# Interface edits in a nanobody designed against gas vesicle protein K

The target is gas vesicle protein K from Streptomyces sp.: MTTQRRKVELDPDTVERDLARLVLTVVELLRQLMERQALRRVEGGDLTEEQEERIGLTLMLLEDRMELLRTRFGLEPEDLNLDLGPLGPLL

The starting nanobody, numbered sequentially along its chain, is: EVQLVESGGGLVQPGGSLTLSCAASGFSGRIYRMAWYRQAPGKKRELVAGIIGDYFKSYMDSVKGRFTISRDNAKNSVYLQMNSLRAEDTAVYYCAASQAGPYGRTYWGQGTLVTVSS

The predicted pose of the binder on its target:
């Protein structure tokens, strides 16, 4: 009787893409947390105009790099929301 | 359907000024960021200026002090005031916008040409 369990064949391209998806999902989560923290400090008046500009540039460049990496691995923005089963999506 | 429509490009002499406008439509939620990129012939597209929310603004070093980005959230529009234009500012300028949230897809306009020449 042939079992329903197939041997797991690791495709190097699929494994690389799945790892990239996980890593980029975590980075996106961190980006959103950092943005919320930066917003609180701006609203609290804790930042100079130069600091606000530097934060803005950093967030813009990070988003650009995230898009480049997603595209390199054939990922769409929706792919960065991995479903962890009972824990649901990370994002 | 999401659309970004740029306007305001044209021919201007060095030292002159232009205001670029970009109107966004078709977004179903808040627009997270709006930005201007440019691409000169044979060169990579580069970020010129960006705005996140109402207050995080950024500029590339070569335009700082000369260009000003602003947005009108009621019109879903972004503007780029370009002053003291130089020949090296000649490029096709692209508007970009990203939706807020975990699905931060970036949408692009078709571009508007800015030529700075005597």
């Amino acid at each position: 009787m042939t079992t329903q369990r197939r041997k797991v064949e690791l495709d190097p391209d699929t494994v690389e893409r799945d790892l990239a998806r996980l890593v980029l999902t975590v980075v996106e989560l961190l980006r959103q947390l950092m943005e919320r923290q930066a917003l609180r400090r701006v609203e609290g008046g804790d930042l100079t105009e130069e600091q606000e500009e530097r934060i803005g540039l950093t967030l813009m460049l990070l988003e650009d790099r995230m898009e480049l990496l997603r595209t390199r691995f054939g990922l769409e923005p929706e792919d960065l929301n991995l479903d962890l089963g009972p824990l649901g999506p990370l994002l | 359907e999401v659309q970004l429509v740029e306007s305001g490009g044209g021919l201007v002499q060095p030292g002159g000024s232009l205001t670029l406008s970009c109107a966004a439509s078709g977004f179903s939620g808040r627009i997270y960021r709006m930005a201007w990129y440019r691409q000169a012939p044979g060169k990579k597209r580069e970020l010129v200026a960006g705005i996140i929310g109402d207050y995080f603004k950024s500029y590339m070093d070569s335009v700082k002090g000369r260009f000003t980005i602003s947005r009108d959230n009621a019109k879903n529009s972004v503007y780029l005031q370009m002053n003291s234009l130089r020949a090296e500012d000649t490029a096709v300028y692209y508007c970009a916008a990203s939706q807020a949230g975990p699905y931060g897809r970036t949408y692009w306009g078709q571009g508007t040409l800015v030529t700075v020449s005597s």

All structures and changes in binding are predictions, not measurements.

## CDR2 and CDR1 against the target helices

In the first round, Y55N and F56L are together predicted to enhance affinity relative to the starting design. In the binder's CDR2, Tyr55 rests against target Leu39 and Val42, whereas Asn55 only grazes Val42. Binder Phe56 covers target Ala38, Leu39, Val42, Ile55, Gly56 and Leu59. The smaller leucine keeps target Leu39 and Gly56 and adds Glu52, while binder Ile52 reaches target Glu35. This largely nonpolar patch apparently does not need both aromatic rings, although neither edit can be credited alone. Both enter the parent sequence, the best design so far, on which the next round builds.

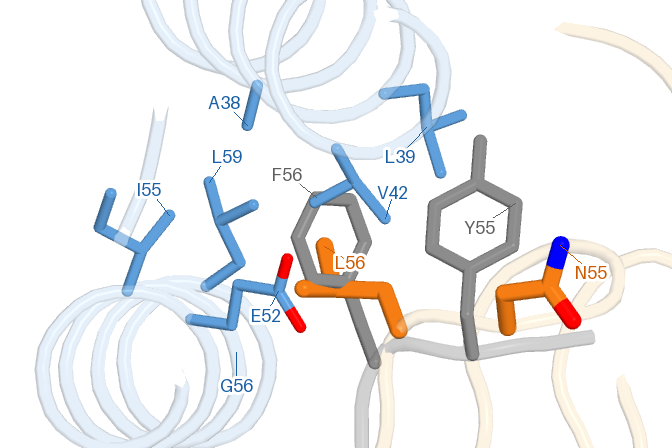
F56L and Y55N near target Leu39, Val42, Glu52 and Gly56, with old side chains gray, new ones orange and target residues blue. These views use one predicted model apiece and draw its polar contacts as dashes; the text goes by what most predictions agree on, which may be fewer bonds.

With N55Y and K57A in round two, the modelled association with the target probably deteriorates. The restored Tyr55 lies against target Val42 again. Binder Lys57 only brushes target Glu52 and Glu53, and alanine keeps a faint contact with the latter. Binder Leu47 and Met60 gain contact with target Leu61, but binder Tyr32 no longer leans on target Glu35. Removing a positive charge beside glutamates may carry a cost, though this is uncertain. Neither edit is kept.

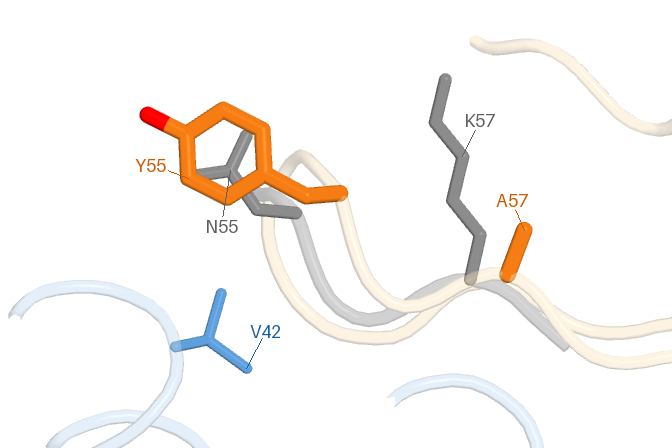
K57A and N55Y, shown with target Val42.

Following A35M and I52M in round three, the binder is expected to bind less tightly. In CDR1, Met35 reaches target Glu63, where alanine only skims target Met60. Binder Met52 retains isoleucine's contacts with target Glu35 and Leu59 but loses Met60. Binder Arg33 also leaves that methionine, and framework Tyr37 loses its hydrogen bond to target Asp64. The longer side chains may disturb the fit around target Met60, and the parent sequence stands.

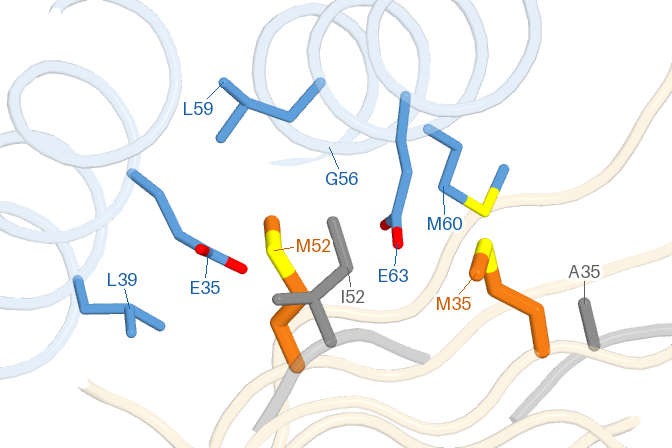
I52M and A35M among target Glu35, Leu59, Met60 and Glu63.

## CDR3 and binder position 58

The Y103P edit of round four is roughly neutral with respect to predicted affinity. Binder Tyr103 makes only a glancing contact with target Asn81, and proline instead settles against target Pro77. Binder Arg33 gains a salt bridge to target Glu35 but approaches the like-charged target Arg31. The tyrosine ring appears dispensable, but the edit is not adopted in this round.

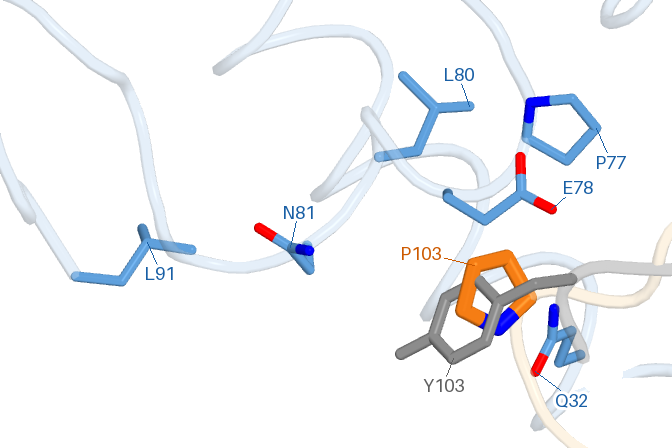
Y103P beside target Pro77, Glu78 and Asn81.

Put simply, S58Y in round five makes the modelled binder stick less tightly. Binder Ser58 fits against target Gly56 and Leu57, whereas the tyrosine variant cannot be placed reliably, so its contacts offer no explanation. Glycine lets a partner come very close to a helix, and there may be no room here for a ring. Serine stays.

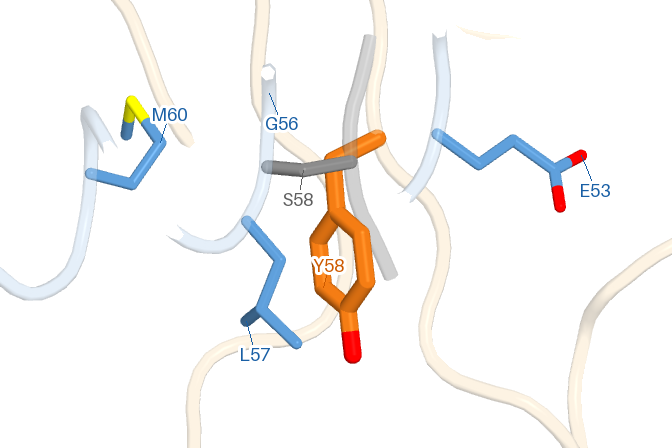
S58Y with target Glu53, Gly56, Leu57 and Met60.

In round six, S98R leaves the nanobody a slightly stronger binder in the prediction. Binder Ser98 has no consistent partner, while arginine is long enough to lie along target Glu63 and form salt bridges with it and Glu28. Repulsion from nearby target Arg31 may limit the benefit. Binder Leu47 and Tyr59 also gain contacts with target Leu61 and Glu53, respectively. Arg98 joins the parent sequence.

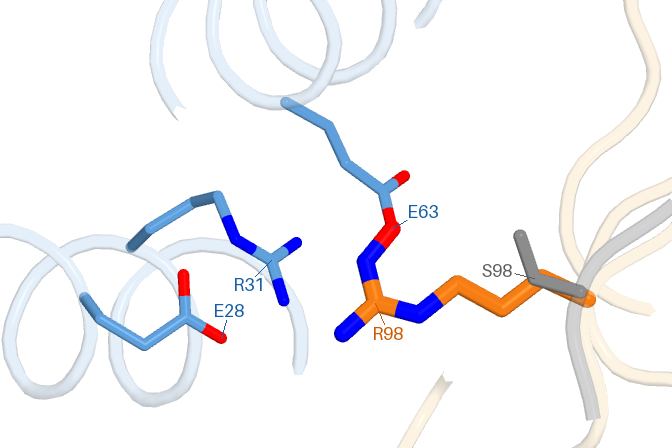
S98R with target Glu28, Arg31 and Glu63.

Round seven combines S58G, Y103P and T106K, which are predicted to enhance affinity over the parent sequence. Lacking a side chain, binder Gly58 only skims target Glu53, Gly56, Leu57 and Met60. Binder Pro103 keeps the contact that tyrosine now makes with target Glu78 but gives up Asn81. Where Thr106 scarcely reaches target Glu67, Lys106 forms salt bridges with both Glu67 and Asp64. Relief of crowding and better charge pairing are both plausible causes, and the round does not separate them. All three edits are carried forward.

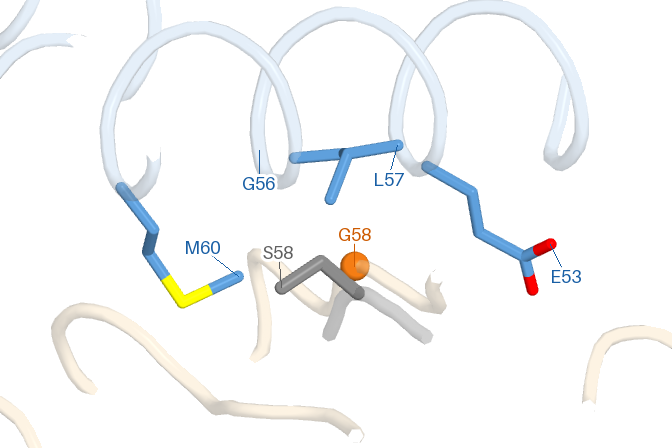
S58G facing target Glu53, Gly56, Leu57 and Met60.

## The surface around target Gly56 and Met60

With R33Y and K57Y in round eight, the computed association seems to hold. Tyr33 preserves binder Arg33's contact with target Met60 but cannot form its salt bridges to Glu63 and Asp64. Binder Tyr57, like the lysine, stays at the fringe of the interface. A salt bridge gained between framework Lys64 and target Glu53 may partly compensate. The parent sequence is unchanged.

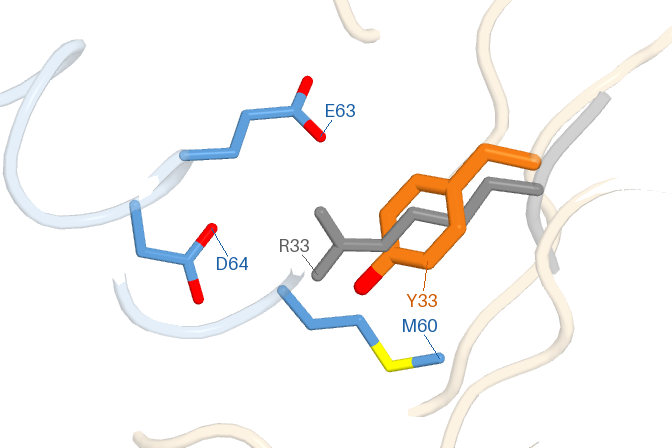
R33Y beside target Met60, Glu63 and Asp64.

Following G58W and R98N in round nine, the binder is expected to bind far less tightly. Trp58 presses on the target residues that glycine only skims, and hydrogen bonds to the backbone of target Gly56. Binder Arg33, however, loses target Met60 and Asp64, and Asn98 trades arginine's salt bridges to target Glu63 and Glu67 for a hydrogen bond to Glu63. Added bulk and lost charge could both contribute. Both edits are discarded.

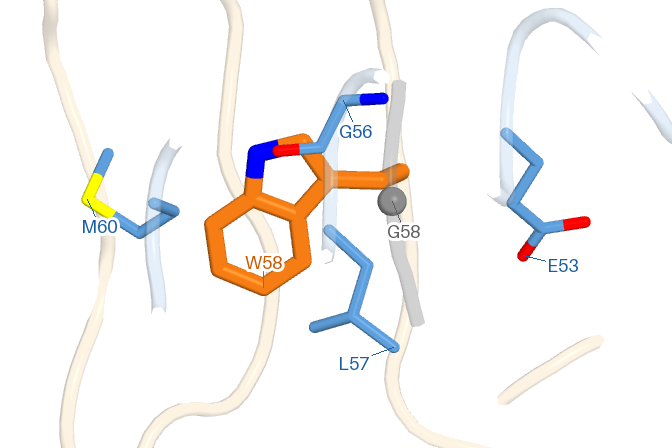
G58W against target Glu53, Gly56, Leu57 and Met60.

The G58V edit, made alone in round ten, greatly reduces predicted affinity. Valine meets target Glu53, Gly56 and Leu57 more fully than glycine does, yet binder Arg33 again loses its salt bridge to target Asp64 and shifts toward Glu35 and Arg31. Even a modest branched side chain seems to wedge the surfaces out of register, so that added local contact costs interactions elsewhere. Glycine is retained.

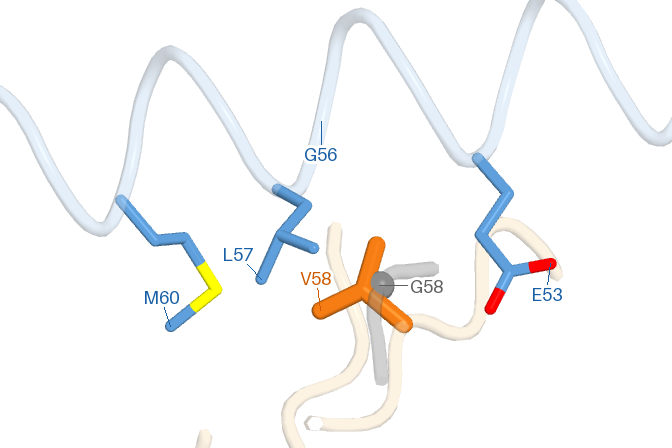
G58V with target Glu53, Gly56, Leu57 and Met60.

In round eleven, Y32R, G50F and I52L leave the nanobody a far weaker binder in the model. Binder Tyr32 lies against target Glu35 and hydrogen bonds to it, whereas arginine merely brushes target Arg36 and Leu39. Binder Gly50 hardly meets target Met60, while Phe50 covers it along with Gly56 and Leu57. Binder Leu52 keeps target Met60 but loses Glu35, Leu39 and Leu59. The new ring may crowd the same helix face that position 58 approaches, but any of the edits could be responsible, and none is kept.

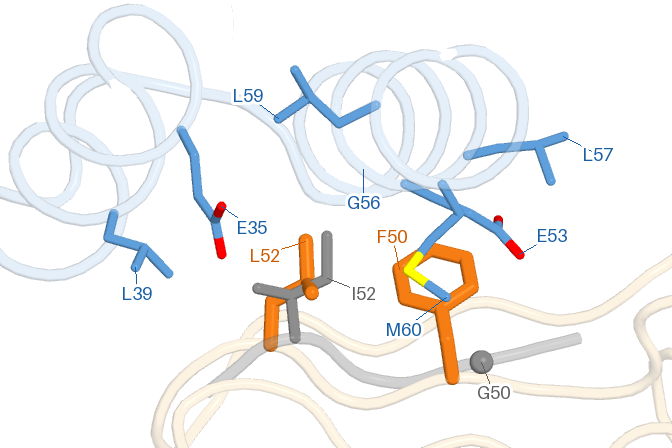
I52L and G50F among target Glu35, Leu39, Gly56, Leu57, Leu59 and Met60.

## The patch at target Leu39 and its acidic neighbours

In round twelve, R33Y and L56E are predicted to reduce affinity greatly. The binder adopts a different pose, in which Glu56 pairs with target Arg65 and abandons leucine's site at target Leu39, Glu52 and Gly56. Tyr33 replaces arginine's contacts with one to target Asp64 and a hydrogen bond to Glu67. Because R33Y is tolerated in round eight, the likelier cause is the glutamate, whose charge would suit neither a nonpolar patch nor the adjacent target Glu52. The parent sequence stands.

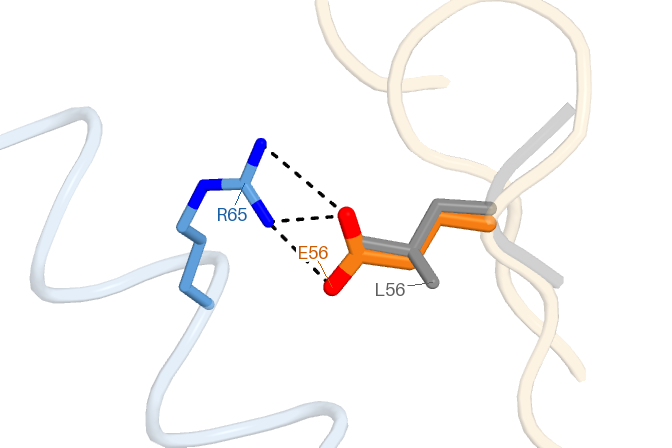
L56E and target Arg65, with the old binder superimposed on the new pose.

With L56I and P102Y in round thirteen, the modelled association stays about the same. Ile56 contacts target Val42 in place of Leu39, Glu52 and Gly56. Binder Pro102 only grazes target Leu91, whereas tyrosine spreads over target Glu28, Leu80, Asn81 and Leu82. This broader contact brings no clear gain, perhaps because binder Ile52 loses target Glu35 and Leu39. Neither edit is adopted.

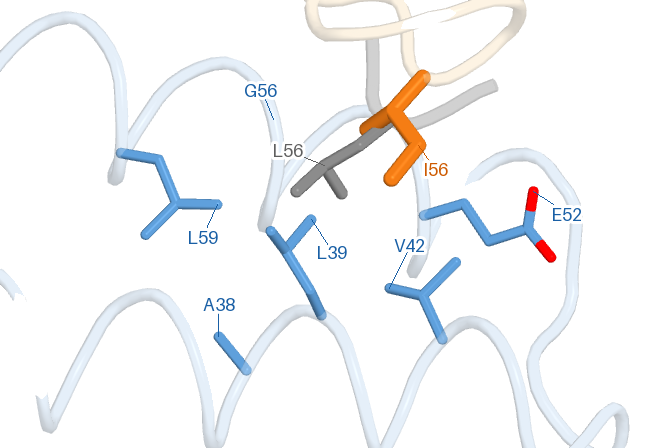
L56I near target Leu39, Val42, Glu52 and Gly56.

Following L56V and R98Y in round fourteen, the binder is expected to bind more tightly. Of leucine's partners, Val56 keeps only target Leu39. Tyr98 gives up arginine's salt bridges but still lies along target Glu63 and adds a hydrogen bond to Asp64. Binder Tyr32 meanwhile moves its hydrogen bond and packing from target Glu35 to Glu63. The tyrosines may suit this acidic stretch by offering both ring surface and hydroxyl donors, though valine's share is unknown. Both edits enter the parent sequence.

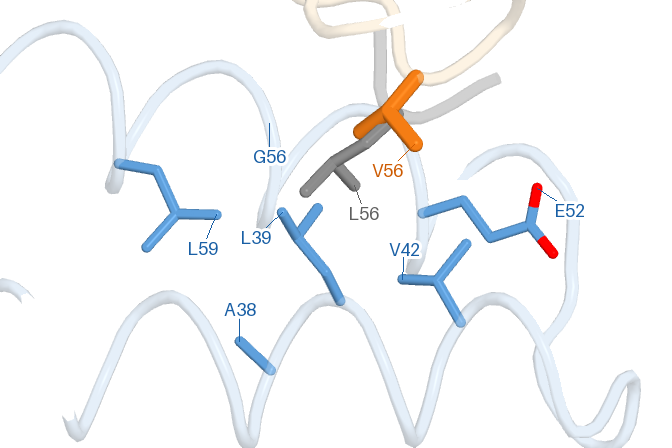
L56V near target Leu39, Val42, Glu52 and Gly56.

The R33L and Y98R edits of round fifteen reduce predicted affinity. Leu33 keeps target Met60 but loses the salt bridges to Glu63 and Asp64. Binder Arg98 pairs with target Glu35 and Glu63, yet sits near target Arg31 and lacks tyrosine's hydrogen bond to Asp64. Binder Tyr32 returns to target Glu35. Weaker engagement of target Asp64 is a possible cause, and neither edit is kept.

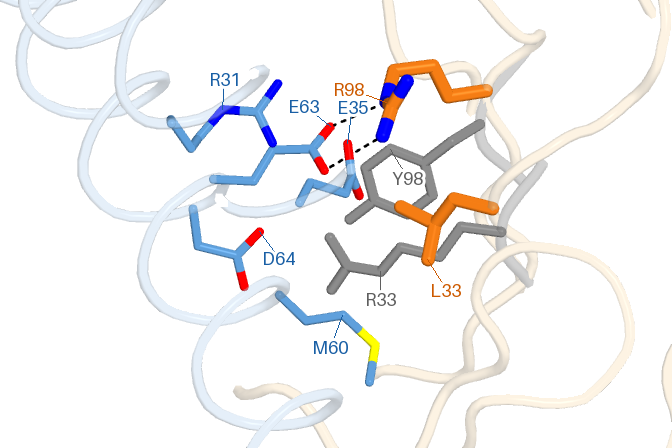
Y98R and R33L with target Arg31, Glu35, Met60, Glu63 and Asp64.

## The interface as a whole

The best design is that of round fourteen: EVQLVESGGGLVQPGGSLTLSCAASGFSGRIYRMAWYRQAPGKKRELVAGIIGDNVKGYMDSVKGRFTISRDNAKNSVYLQMNSLRAEDTAVYYCAAYQAGPPGRKYWGQGTLVTVSS

It carries Y55N, F56V, S58G, S98Y, Y103P and T106K. It is predicted to bind far better than the starting nanobody, with moderate confidence in the modelled interface.

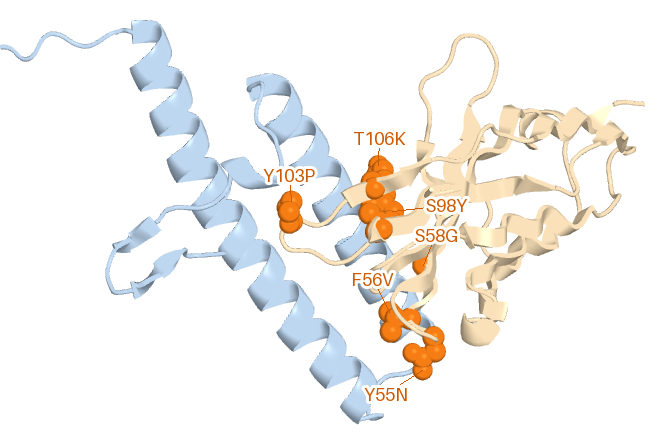
The final complex, with the target pale blue, the binder pale orange and side chains that differ from the start as orange spheres.

The predictions favor a binder that meets target Glu63, Asp64 and Glu67 with hydrogen-bonding tyrosines at positions 32, 37 and 98 and positive side chains at 33 and 106, although tyrosine can be tolerated at 33. They favor aliphatic residues at binder positions 52 and 56, which between them cover target Leu39, Leu59 and Met60. Framework Leu47 and Met60 extend this nonpolar contact to target Leu61, and proline suffices at binder position 103. Position 58 is best kept minimal, with glycine facing the target helix around Gly56. The predictions argue most clearly against bulk there and, on the less direct evidence of combined edits, against a ring at binder position 50 or a negative charge at 56.